# Mutating a minibinder against an M15 family peptidase

The target is an M15 family peptidase from Hymenobacter.

Target sequence: MATTAQLTKRYGAAYPRSAAFETRWMEMYTLPIWLKPHFATVYEGKPVTRIWMNKDAIEPFEAVMHELVCTGLIHEIKTYDGCYNPRLMRGLNTPSVHSWGLAFDFNAKLNPLGKAPYGPGMFTREFVAVWKKHGFTAGADFGKGRSDAMHFEFTRKAV

Starting binder sequence: GLEKEIKKELSKLIKLMRKLYRAAKKKGDDKDAQKKYKKYKKQTIKLYKKLNKAVKEEDDEKSKKYLKEIKRFGKRMKKFLKELE

Backbone model:
Amino acid sequence: MATTAQLTKRYGAAYPRSAAFETRWMEMYTLPIWLKPHFATVYEGKPVTRIWMNKDAIEPFEAVMHELVCTGLIHEIKTYDGCYNPRLMRGLNTPSVHSWGLAFDFNAKLNPLGKAPYGPGMFTREFVAVWKKHGFTAGADFGKGRSDAMHFEFTRKAV
Amino acid sequence: GLEKEIKKELSKLIKLMRKLYRAAKKKGDDKDAQKKYKKYKKQTIKLYKKLNKAVKEEDDEKSKKYLKEIKRFGKRMKKFLKELE
């Protein structure tokens, strides 16, 4: 898991929003034909067909999606709740990893910030393990009181 | 048309992969079953990548080629699934 300093060194500052960062590091990932059907109703009942994400996250994100589809675990995804969102954390000078387009939120209502992971209706350990296998840090692992089970981030290349 | 047939065959292949995953998981101590499952998963990913590239490039000849490969691969996978069950 990369520090803010490591992320800033590789990608530049996350805030304020920068066209230079976006041009260099962000890419519109069009969902492939084998993935798109699983995202047909995930955004307030509407489809997601493209995700603006950091180039470094594309290969690991796609690897996770392949395995979730092939295992059937993809059915655990009910909503897509965002990736790129340049902002500072509330009351802190620490930017969210979403500010670098390296974090993904799914099932935010079912997996709210601060709720203990792996309860009824939440992501299973098996689902989370797929993300971790492909180099993601899972917010389910952030520790008691700070668990963010909706959240998966890929900061490995900045370490 | 071609797009409709691609969606149909991908749906069939995904269902087969899901069944194969579950069958292999039940045989968790069977190293041969696990090795063979991993081989089918790897080939599925390879075919997805080839087909998606052909579709993105609007290359109908390659799309038809990889669709035919997917159909043949699905038949082999279905046979293996029956052996596990």

All structures and binding effects here are model predictions, and experiments might show something different.

## Design 1: Y37->A

The mutation Y37->A, in the binder's second helix, ranks worse than the starting sequence, which remains the running best. It reduces an aromatic ring to a methyl group. Neither sequence is placed reliably on the target, so contacts cannot explain the difference.

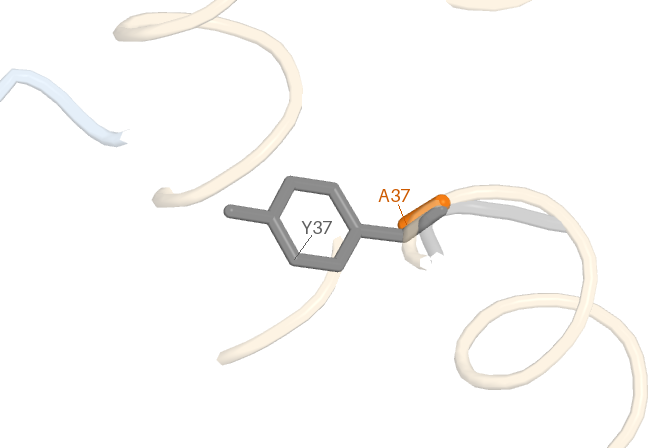
Y37->A in superimposed binders, with the old side chain gray and the new one orange; target residues, blue in these close-ups, are too distant to appear. Here and below, any dashes link polar atoms that lie close in one sampled model; some don't hold up in repeat predictions, and the text doesn't count them.

## Design 2: R18->I, Y37->A and V55->I

Combining R18->I in helix 1 with Y37->A and V55->I in helix 2 is also disfavored by the calculation. The binder loses a positive charge and gains branched hydrocarbon, but its position remains uncertain, leaving no contacts to interpret. The starting sequence is kept.

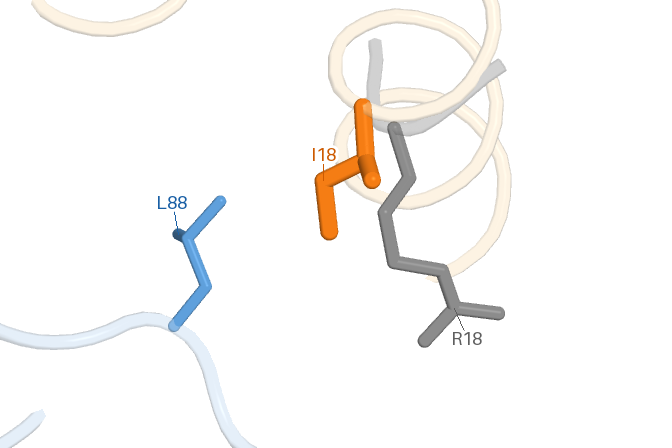
R18->I in superimposed binders, with target L88.

## Design 3: Y48->F and K62->A

With Y48->F in helix 2 and K62->A in helix 3, the design ranks far better and becomes the running best. A well-defined complex now emerges, in which binder F48 rests against target W34 and H66. Binder A62 makes no lasting contact with the target.

Phenylalanine keeps tyrosine's ring without the hydroxyl, which can be costly to bury, and may therefore suit these aromatic neighbors. An indirect effect of A62 is also possible, so neither mutation can take sole credit.

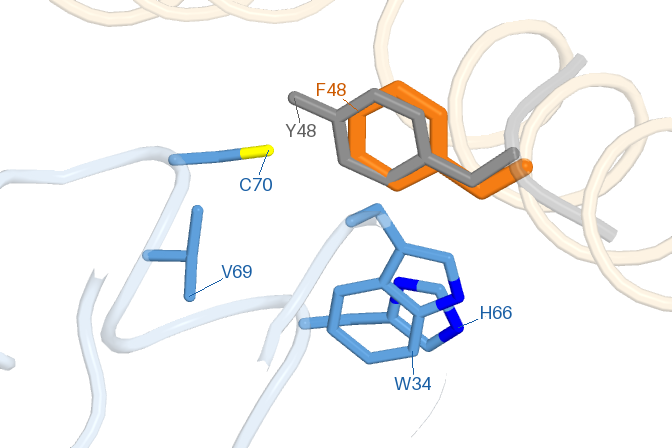
Y48->F with target W34, H66, V69 and C70.

## Design 4: Y21->A

Y21->A, in helix 1, is predicted to be deleterious and is dropped. The tyrosine lies against target T71 and hydrogen-bonds to target E126, whereas alanine only grazes C70 and T71. The loss probably reflects the missing ring, the missing hydroxyl, or both.

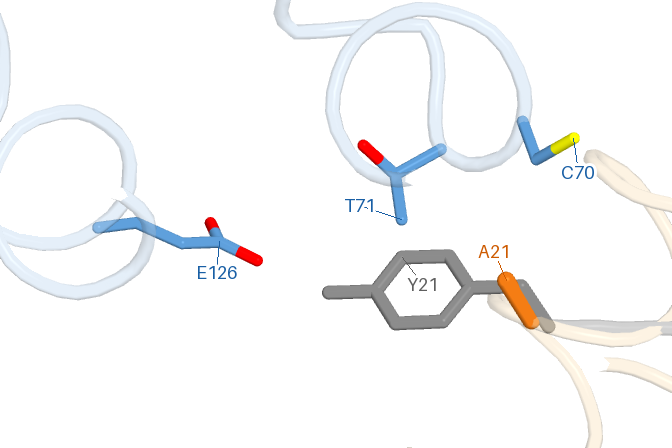
Y21->A with target C70, T71 and E126.

## Design 5: R18->L and K25->P

The helix 1 pair R18->L and K25->P ranks far worse than the running best. Binder R18 hydrogen-bonds to the backbone of target V69 and runs along C70, T71 and G72, which leucine merely brushes. P25 gives up the lysine's salt bridge to target E126, and proline, lacking an amide hydrogen, may also distort the helix.

Binder M17 leaves target C70. New contacts from binder K41 and T44 to C70, and from K49 to target H66, evidently do not compensate.

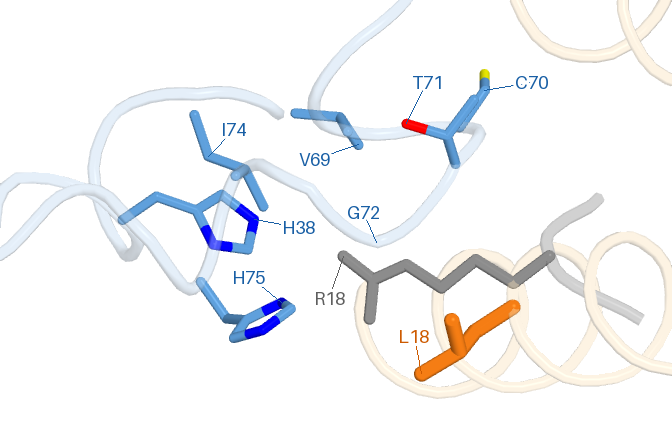
R18->L with target H38, V69 to G72, I74 and H75.

## Design 6: M17->H and T44->L

A binder carrying M17->H in helix 1 and T44->L in helix 2 is less likely to bind, by the model, and is set aside. H17 retains methionine's contact with target C70 and adds a hydrogen bond to its backbone. L44 presses against C70, which threonine hardly reaches. Binder F48 gains target V69 and C70, and binder K49 gains H66.

Against these gains, binder L10 parts from target I33. Extra bulk around C70 may shift the binder, but the contacts do not clearly explain the result.

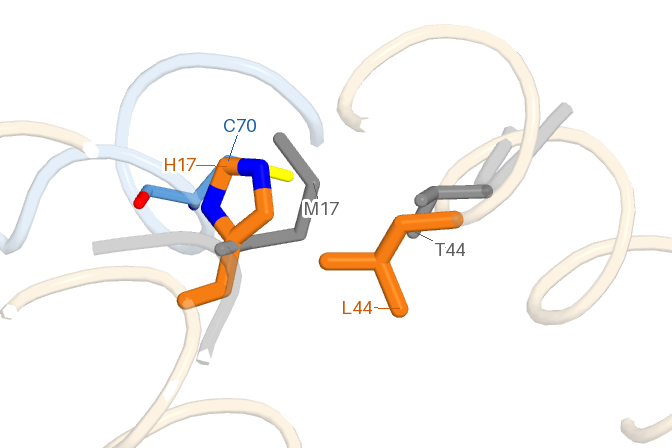
M17->H and T44->L with target C70.

## Design 7: R18->F, F48->I and N52->V

The calculation strongly disfavors R18->F, F48->I and N52->V together. The binder no longer settles in a reliable position. In the running best, R18 bonds to the backbone of target V69, F48 meets target W34 and H66, and N52, in helix 2, touches target P32 and hydrogen-bonds to the I33 backbone. The new side chains cannot form hydrogen bonds, and isoleucine lacks a flat ring. Any of these changes could be responsible.

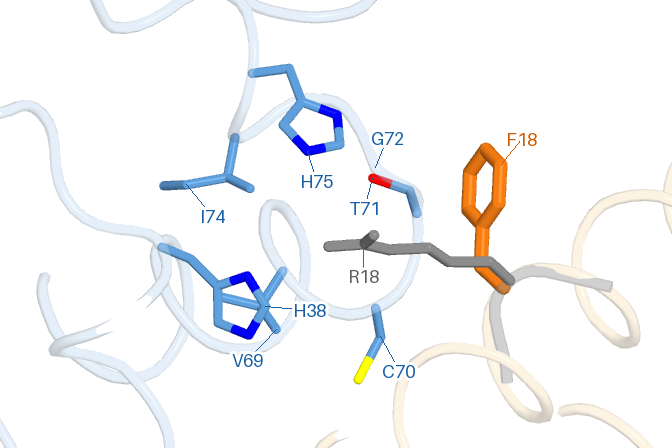
R18->F in superimposed binders, with target H38, V69 to G72, I74 and H75.

## Design 8: L10->F, K41->I and K49->M

L10->F in helix 1, with K41->I and K49->M in helix 2, ranks far worse. Again the placement becomes uncertain. Binder L10 normally nestles against target I33 and W34, where a rigid ring may fit poorly. K41 forms a salt bridge with target E67, although it also lies near the like charge of target K133, and K49 only skims target E62 and H66. The effects of the larger ring and the lost charges cannot be separated.

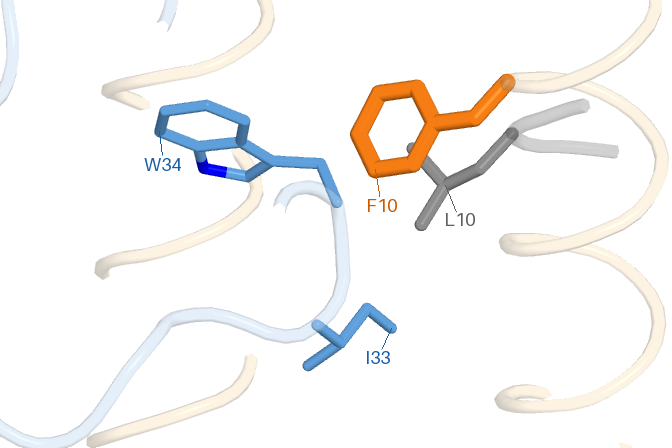
L10->F with target I33 and W34.

## Design 9: I45->Y

I45->Y, in helix 2, is predicted to be beneficial, and this design becomes the running best. Isoleucine contacts only target H66. Tyrosine extends across target E62, A63 and H66, hydrogen-bonding to E62 and to the A63 backbone, while its own backbone bonds to H66. Binder R18 also gains a hydrogen bond to target H38.

As the only mutation, Y45 accounts for the improvement. A long ring with a polar tip seems well suited to a helical surface that offers both room to pack and hydrogen-bond acceptors.

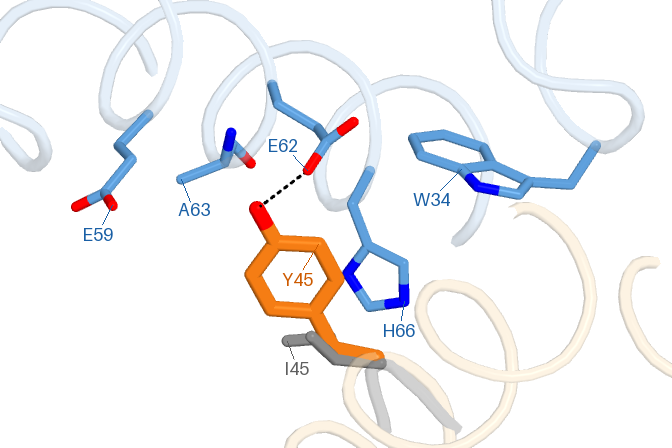
I45->Y with target W34, E59, E62, A63 and H66.

## Design 10: I14->V, Y45->L and E57->D

The model disfavors the combination of I14->V, Y45->L and E57->D, so Y45 stays. In helix 1, the shorter V14 keeps target V69 but loses H38, and binder R18 loses its bond to H38 too. L45 preserves the contacts with target H66 but no longer reaches E62 or A63, despite which binder K49 forms a salt bridge with E62. Binder position 57, in helix 2, has no stable target partner in either form.

The result is consistent with tyrosine's advantage in design 9, although V14 may contribute.

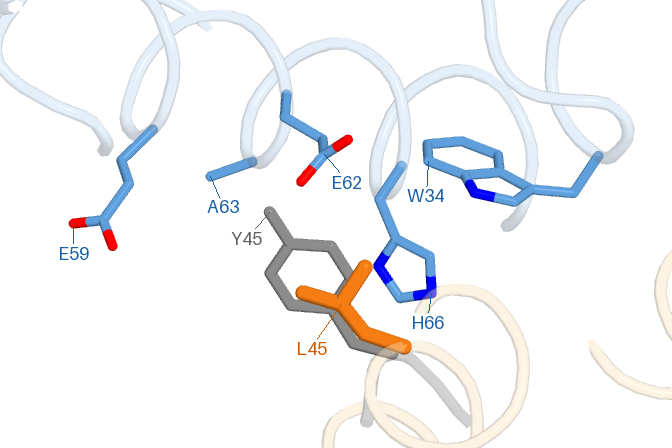
Y45->L with target W34, E59, E62, A63 and H66.

## Design 11: K25->D, K49->R and N52->V

After K25->D, K49->R and N52->V, the binder is much less likely to bind, by the model. No dependable binding arrangement remains. D25 puts a negative charge where lysine pairs with target E126, and V52 removes the amide suited to bonding with the backbone of target I33. K49->R conserves the charge of a residue that scarcely meets target E62, so it seems the least likely cause.

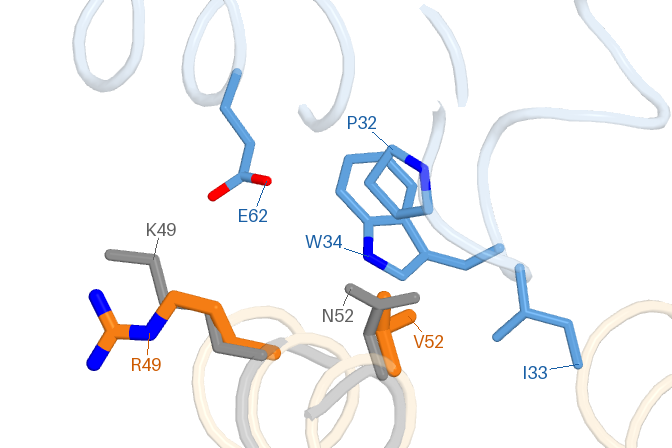
N52->V and K49->R in superimposed binders, with target P32, I33, W34 and E62.

## Design 12: Y37->F, K41->L and T44->S

The helix 2 mutations Y37->F, K41->L and T44->S rank better and are carried into the running best. F37 sits against target T71, which tyrosine only grazes. L41 trades the salt bridge with target E67 for packing against H66, E67 and C70, and removes a positive charge near target K133. S44 hydrogen-bonds to H66, where threonine makes only slight contact. Binder R18 loses its side-on packing with C70.

A closer fit along this target helix plausibly outweighs the lost salt bridge, though no mutation is isolated. Removing the charge at binder position 41 is no guarantee of improvement, as I41 in design 8 shows.

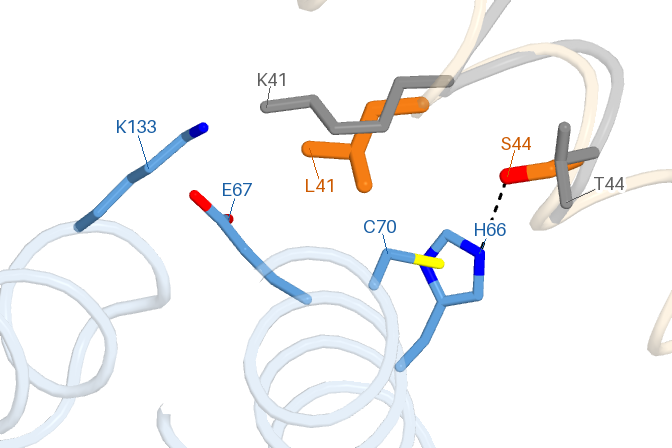
K41->L and T44->S with target H66, E67, C70 and K133.

## Design 13: E3->N and R18->N

E3->N and R18->N, both in helix 1, are predicted to be neutral, leaving the running best unchanged. N3 loses contact with target I33. N18 gives up arginine's hydrogen bonds to target H38 and V69 and its packing against T71 and G72, keeping only a bond between its backbone and that of C70. Binder I14 also separates from H38.

These contacts may therefore matter less than they appear to, and the loss of arginine's reach is unlikely by itself to explain designs 5 and 7.

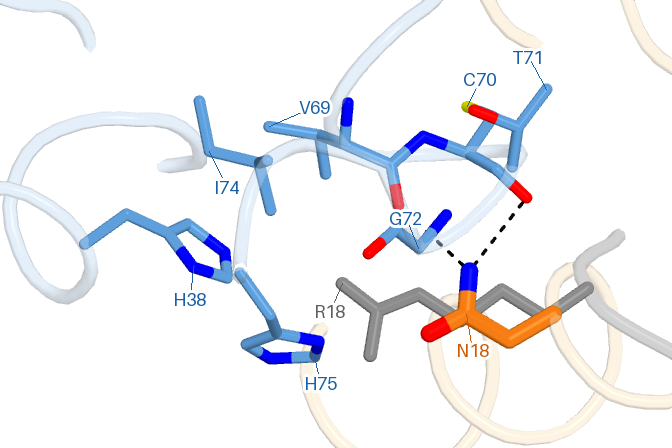
R18->N with target H38, V69 to G72, I74 and H75.

## Design 14: L10->K

On its own, L10->K ranks far worse. The model can no longer position the binder with confidence. Leucine covers the hydrophobic side chains of target I33 and W34, and lysine would probably have to bury a charge there. Together with F10 in design 8, this suggests that both the greasiness and the shape of leucine matter.

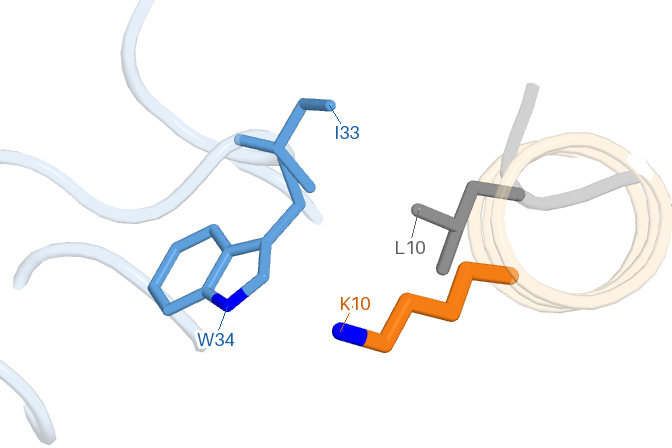
L10->K with target I33 and W34.

## Design 15: I14->M, K49->D and N52->L

I14->M, K49->D and N52->L are jointly predicted to be strongly deleterious and are discarded. M14 keeps target V69 but exchanges H38 for W34. D49 brings a negative charge near target E62, and L52 loses the bond to the I33 backbone, only brushing P32 and W34. Binder E3, L10 and R18 also lose contacts with target I33, W34 and H38, respectively. Repulsion and a loosened hold on the target's P32–W34 loop are both plausible causes.

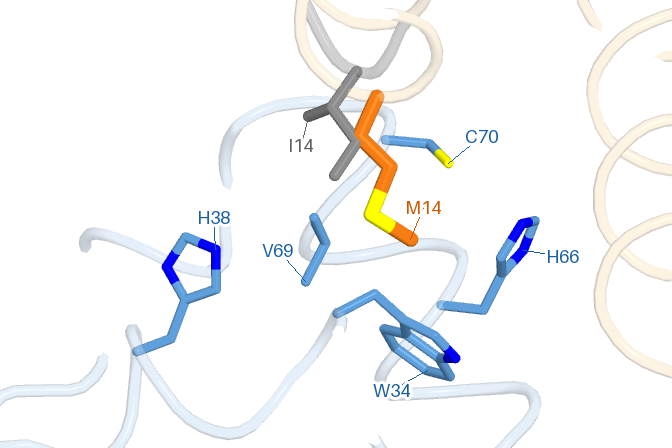
I14->M with target W34, H38, H66, V69 and C70.

## The resulting binder

Design 12 is the best overall. It carries Y37->F, K41->L, T44->S, I45->Y, Y48->F and K62->A, ranks far better than the start, and has a confidently predicted interface.

Final binder sequence: GLEKEIKKELSKLIKLMRKLYRAAKKKGDDKDAQKKFKKYLKQSYKLFKKLNKAVKEEDDEASKKYLKEIKRFGKRMKKFLKELE

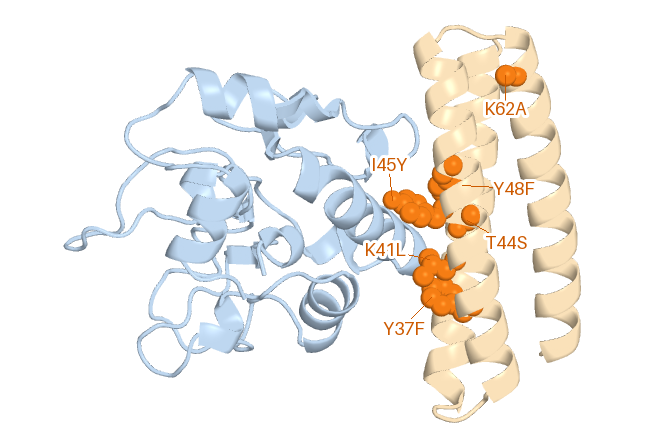
The final complex, with the target pale blue, the binder pale orange and the mutated side chains as orange spheres.

## What the predictions favor against this target

At the target's P32–W34 loop, the predictions favor a hydrophobic cover with a polar anchor. Binder L10 covers I33 and W34, F48 bridges W34 and H66, and N52 bonds to the I33 backbone. Every replacement of N52 occurs in a far worse design, though never alone.

Along the target helix from E62 to T71, they favor tyrosine at binder position 45 and a ring with a polar tip at 21, both supported by single mutations. They also favor F37, L41 and the small, polar S44 as a group. Binder I14 and M17 supply hydrophobic contact with target V69 and C70, while position 18 tolerates either arginine or asparagine.

The clearest changes to avoid are lysine at binder position 10 and alanine at 21. Evidence from combined mutations also argues against hydrophobic residues at 18 or 52, proline at 25, and acidic residues facing target E62 or E126.